# Substitutions in a minibinder against flagellar FliJ

The starting design is a 68-residue minibinder that lays its second and third helices against a helical face of the flagellar protein FliJ from Zetaproteobacteria. All structures and binding effects described here come from computation, and none has been measured.

Target sequence: MKLETSKLLTRLSEQERNKVETQLAELNDRKHTLEQQFLNSEAHIKQLNQQRDQAMRKRHSASLLQVFDTAFREQQNRLTSIKAGIKAMEVEKKDIFERLAKAQRTHYTYDSMHQKETKKQNRKDDLKAQRQMDDMVASRRSSSSV

Starting binder: MSFIKKLSKKDKKELLDFIAFAYPIAMELYREVYPESEKSPSPEAKKIMDLLSNFLEFLIKMRKALKK

Folding the sequences together gives this model.
């Protein structure tokens, strides 16, 4: 493989890997947001339970206790929805990791080829530099004998 | 992290070489463990998947920081 071709394929495959890595970071940010929302809803349910317990001790109206029960059910439905969203993102994350594994194998292959082609070019350059030195020495000998 | 700026050129190369070695291994482990975690879900399997994911993401972040 030519040196410039291996350099280009290494760069293009690196760009593709970086694209997939960015998609992973964006997914993790969205998952983190949902996890924070889950914790907030859990804290809200705890507060509603405490408020309902206080209202029951003070023998407040049945309509007030019904308002607490409605709010509790709404928060429980929200928790169930958030859990489902997090699990869906874990499945999406598996797909991204499969694509990332492929992108990394492709990049590793081209980068390895590029390193080999670079070593070949460096050997060529070293031999060229040695030949130029030999020619310069030979030229000085010819000038001296004249 | 300021410690990256204190690393020598040799140290940065050694860390990049480690990441290049570790990254594909961790990716293949993730690929192998994921079907088992789906087939037999457990708290232990989830911990292993989370550790592998976090390790891969750490390697990605470190590689990007070292190449700046």

The binder's Tyr23, Met27, Tyr30 and Leu56 cover a hydrophobic patch formed by FliJ's Phe97, Leu100 and Ala101. Around it the contacts are mostly polar. Target Glu21 takes a hydrogen bond from binder Tyr23 and a salt bridge from binder Arg63, while the binder's Arg31, Lys46, Glu57 and Lys67 pair with the target's Glu98, Glu90, Lys93 and Glu14, respectively.

Each variant is made from the best design so far, the incumbent, and compared with it.

## P24I

With P24I present, the binder's hold on the target is predicted to stay about the same. Pro24, in helix 2, has no steady contact with FliJ, and isoleucine only grazes target Gln104. Elsewhere, binder Arg31 and Glu57 lose their salt bridges. Proline stays.

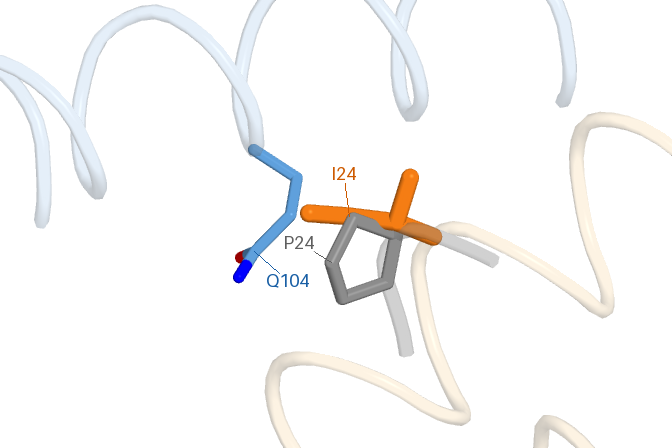
P24I beside target Gln104, with the old side chain in gray, the new one in orange and the target residue in blue. Each close-up shows one of several predicted models, with close polar atoms joined by dashes; only those that persist from model to model count as bonds in the text.

## I60L

Under I60L, the modelled interaction with the target is disfavoured. Ile60, in helix 3, rests against target Glu21, whereas the leucine variant cannot be placed reliably. The two side chains have the same size, so the fit may depend on isoleucine's branching close to the backbone. Ile60 is kept.

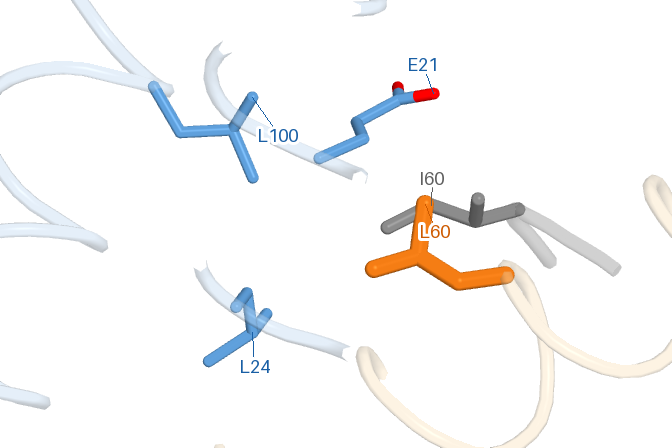
I60L with target Glu21, Leu24 and Leu100.

## R31Q

With R31Q, the binder is expected to grip about as well as before. Arg31, in helix 2, forms a salt bridge with target Glu98 but also lies near the positive target Arg105. Glutamine leans on target Ala101 instead. Removing an attraction and a repulsion together may roughly cancel, and the incumbent stands.

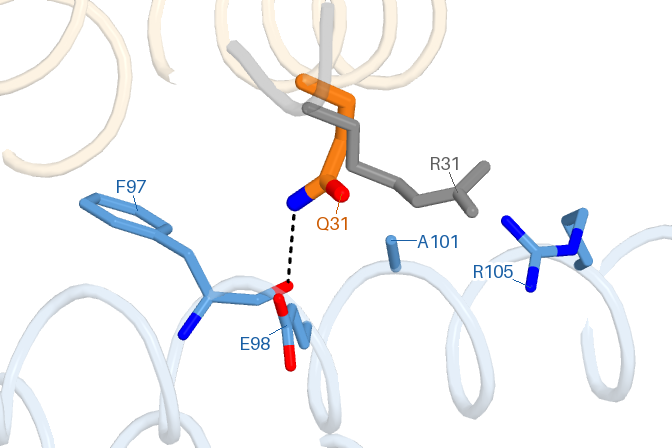
R31Q among target Phe97, Glu98, Ala101 and Arg105.

## Y30W

What Y30W produces in the prediction is essentially unaltered binding. Tyr30, in helix 2, lies against target Lys94 and Phe97. Tryptophan keeps Phe97 and exchanges Lys94 for Glu98, while binder Arg31 and Lys46 lose their salt bridges. The larger ring seems to be accommodated without net benefit, so tyrosine remains.

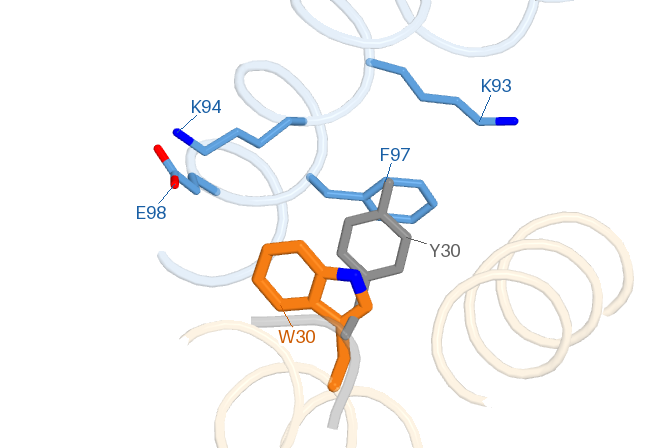
Y30W with target Lys93, Lys94, Phe97 and Glu98.

## K64N

The computed interface for K64N is about as good as the incumbent's. Lys64, late in helix 3, only brushes target Glu21, and asparagine donates a hydrogen bond to it. That bond may do little more than replace one to water. The substitution is not carried forward.

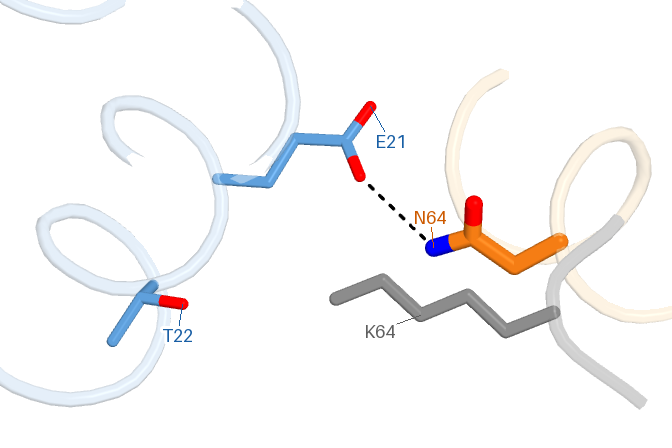
K64N near target Glu21 and Thr22.

## P24A

Against the incumbent, P24A ranks about equally for predicted binding. Neither proline nor alanine makes a lasting target contact, and binder Glu57 loses its salt bridge to target Lys93. Alanine generally suits a helix better, but simply removing this proline appears to achieve little. The starting design remains the incumbent.

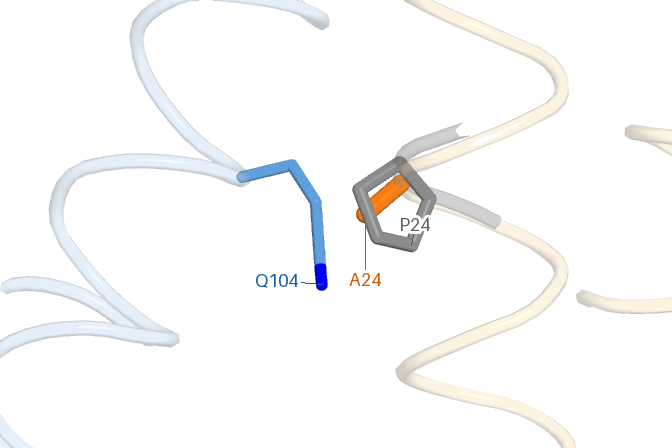
P24A near target Gln104.

## Y23R

Once Y23R is present, the predicted hold loosens sharply. Tyr23, in helix 2, sets its ring against target Leu100 and Gln104 and hydrogen-bonds to target Glu21. Arginine could in principle pair with that glutamate, yet the variant has no dependable pose. A flexible, charged chain is probably a poor replacement for a rigid ring with a polar tip. Tyrosine stays.

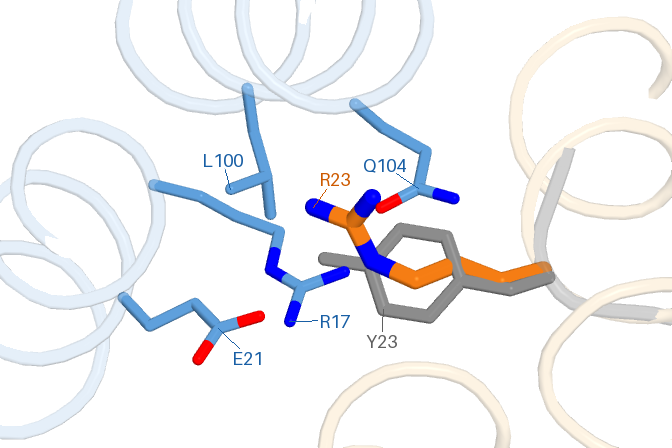
Y23R laid onto the earlier design's pose, with target Arg17, Glu21, Leu100 and Gln104.

## R63L

Under R63L, the computed interaction is strongly disfavoured. Arg63, in helix 3, lies along target Arg17 despite their like charges and forms a salt bridge with target Glu21. Leucine cannot make that bridge, which may explain the loss, although its pose is too uncertain to read. Arginine is retained.

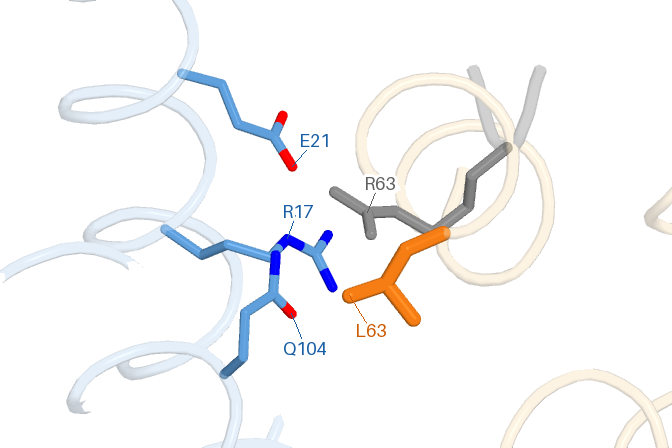
R63L with target Arg17, Glu21 and Gln104.

## M27L

With M27L, the binder is predicted to grip the target better. Met27, in helix 2, sits on the hydrophobic patch, touching target Phe97, Leu100 and Ala101. Leucine keeps the latter two and, in this model, meets target Gln104 in place of Phe97. It has fewer rotatable bonds and may cover the patch at a smaller cost in flexibility. M27L becomes the incumbent.

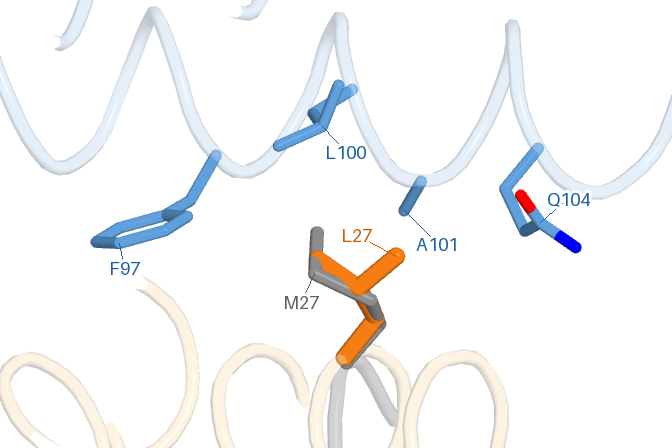
M27L with target Phe97, Leu100, Ala101 and Gln104.

## Y30R

What Y30R produces is much weaker predicted binding. The tyrosine ring's contacts with target Lys94 and Phe97 give way to a complex that cannot be modelled with confidence. Since tryptophan is tolerated here, the site seems to suit an aromatic face, and a positive charge beside target Lys94 may be a further penalty. The incumbent keeps Tyr30.

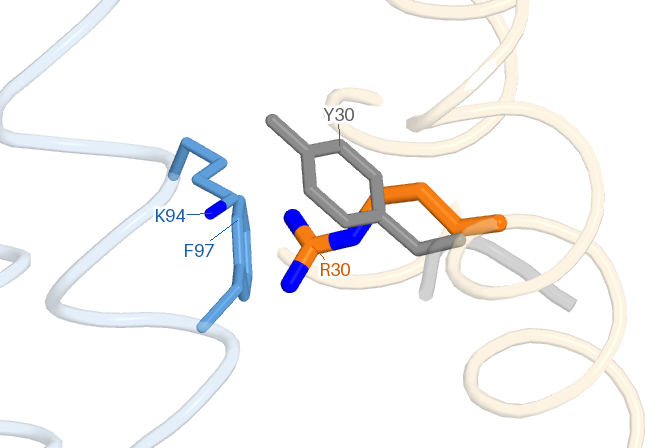
Y30R superimposed on the earlier design's pose, with target Lys94 and Phe97.

## Y23A

The modelled interface for Y23A is worse than the incumbent's. Alanine has no steady reach to FliJ, so both the hydrogen bond to target Glu21 and the packing against target Gln104 disappear from this position. Binder Pro24 now touches Gln104, and binder Arg63 settles against target Arg17, apparently without making up the difference. The substitution is dropped.

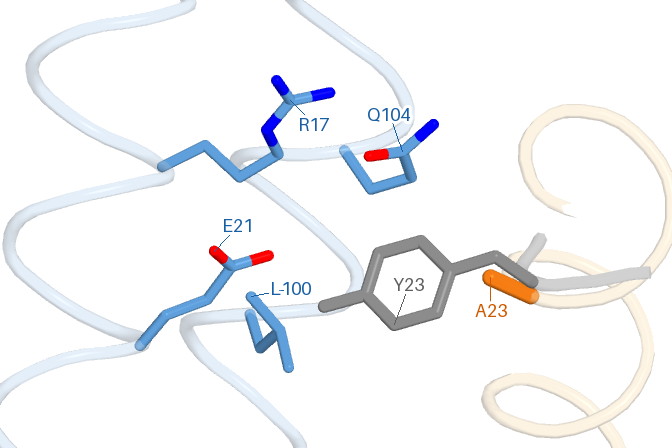
Y23A with target Arg17, Glu21, Leu100 and Gln104.

## I60R

Compared with the incumbent, I60R ranks far lower for predicted binding. Isoleucine fits against target Glu21, but arginine yields no trustworthy pose, even with that opposite charge nearby. Together with I60L, this suggests a closely fitted site where shape matters more than charge pairing. Isoleucine stays.

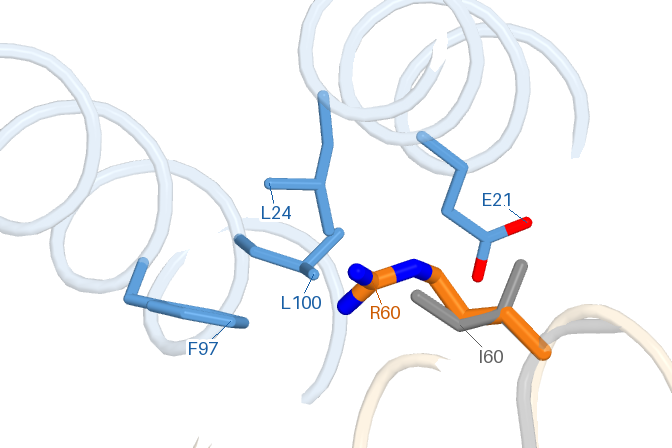
I60R laid onto the earlier design's pose, with target Glu21, Leu24, Phe97 and Leu100.

## P35E

With P35E in place, the binder's hold is predicted to tighten. Neither residue at this helix 2 position contacts FliJ steadily. Elsewhere, target Arg105 loses both a salt bridge with binder Glu28 and an unfavourable approach by binder Arg31. The contacts do not explain the gain, though glutamate may help the helix by restoring the backbone NH that proline lacks. The incumbent is now M27L+P35E.

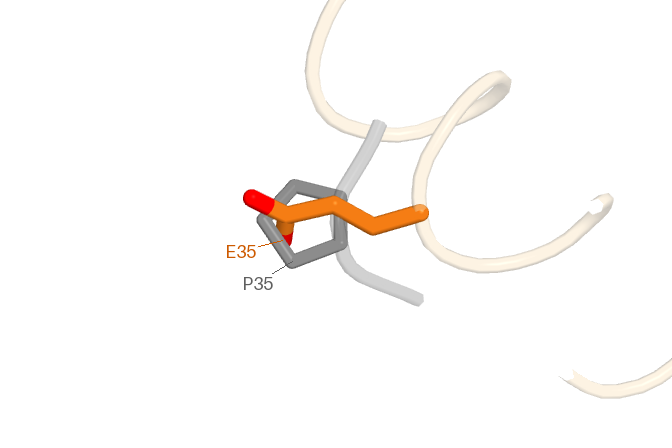
P35E, with no target residue close enough to be drawn.

## Y34F

Under Y34F, the interaction is expected to be largely unaffected. Both rings rest on target Lys94 from helix 2, which suggests that the hydroxyl contributes little here. The incumbent keeps its tyrosine.

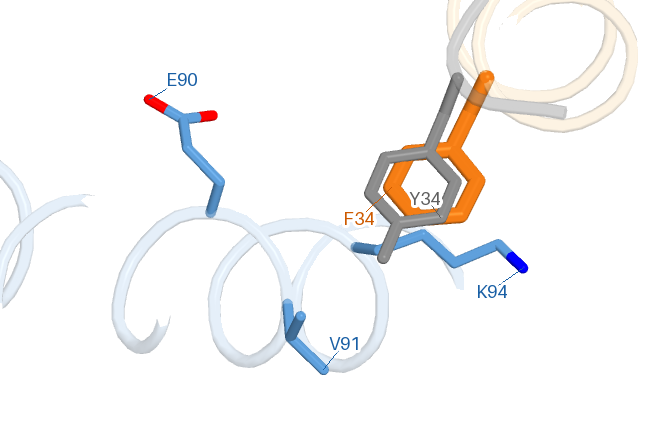
Y34F with target Glu90, Val91 and Lys94.

## R63H

With R63H, the modelled grip is far worse. Histidine touches target Arg17, but the salt bridge to target Glu21 is gone and the binder shifts. Its Tyr23 leaves target Glu21 and Gln104 for Ala101 and the backbone of Phe97, its Leu27 comes off target Leu100, and its Tyr30 picks up target Lys94. Histidine is short and mostly neutral, so, as with leucine, the likely cause is the missing charge pair, which may hold the helices in register. Arg63 stays.

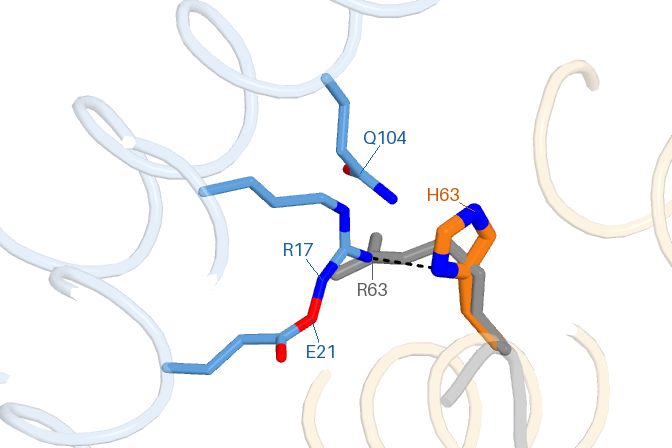
R63H with the old binder laid onto the new pose, beside target Arg17, Glu21 and Gln104.

## Y23F

What Y23F produces in the calculation is much weaker binding. In the incumbent, Tyr23 contacts target Arg17, Glu21 and Gln104 and hydrogen-bonds to the glutamate. Phenylalanine, lacking the hydroxyl, lies against target Leu100 and Gln104. Binder Leu27 loses target Leu100, binder Lys67 loses its bridge to target Glu14, and binder Glu57 trades packing against target Asn28 for contact with Leu24 and a bridge to Lys93.

The hydroxyl appears important, but its absence alone cannot explain why alanine costs less. Perhaps the untethered ring disturbs its neighbours, though the two variants also come from different incumbents. Tyrosine is retained.

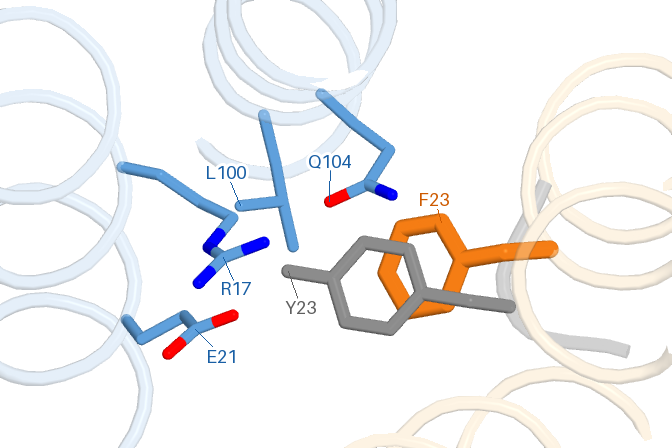
Y23F among target Arg17, Glu21, Leu100 and Gln104.

## P24I on the M27L+P35E background

On this background, the predicted interface for P24I is better than the incumbent's. Where proline has no steady contact, isoleucine now packs against target Gln104 and Arg105, presumably along their aliphatic portions. Binder Glu57 loses its packing against target Asn28.

In the starting design, the same substitution only grazes Gln104 and changes little. M27L, P35E or both may have adjusted how helix 2 sits, but no variant separates their roles. P24I is carried forward.

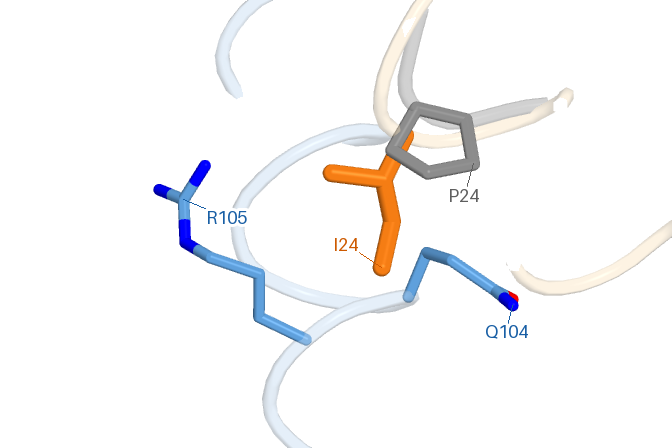
P24I with target Gln104 and Arg105.

## M27L+P35E+P24I and what FliJ asks of a binder

The best design overall is M27L+P35E+P24I. It ranks far above the start for predicted binding, and its interface is modelled with confidence.

Final binder: MSFIKKLSKKDKKELLDFIAFAYIIALELYREVYEESEKSPSPEAKKIMDLLSNFLEFLIKMRKALKK

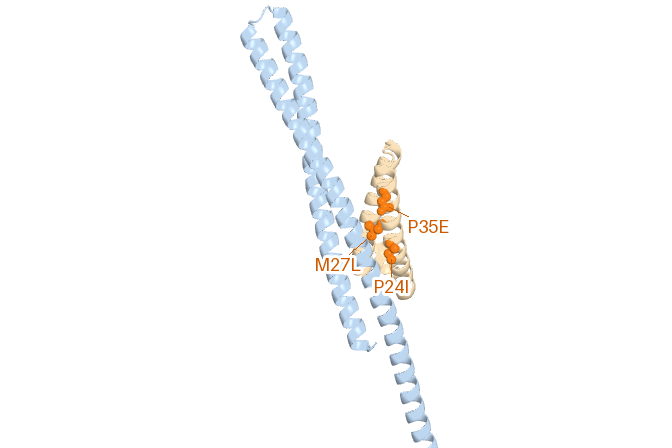
The whole final complex, with the target in pale blue, the binder in pale orange and the side chains that differ from the start as orange spheres.

Above all, the predictions favour a precise arrangement around target Glu21: tyrosine at binder position 23 for the hydrogen bond, arginine at 63 for the salt bridge and isoleucine at 60 for packing. Every replacement tried at these positions weakens predicted binding, including the conservative Y23F and I60L.

Over the target's Phe97, Leu100 and Ala101, they favour leucine at binder position 27, which touches all three in the final model, and an aromatic ring at 30. Binder Ser53 and Leu56 also meet Phe97 but are untested. Glutamate is preferred to proline at binder position 35, and with Leu27 and Glu35 present, isoleucine at 24 extends the packing to target Gln104 and Arg105. Binder positions 31, 34 and 64 tolerate the one substitution tried at each.

The models argue against removing the hydroxyl or ring at binder position 23, giving up the long, positive side chain at 63, or putting arginine at 23, 30 or 60, even where a target glutamate lies close by.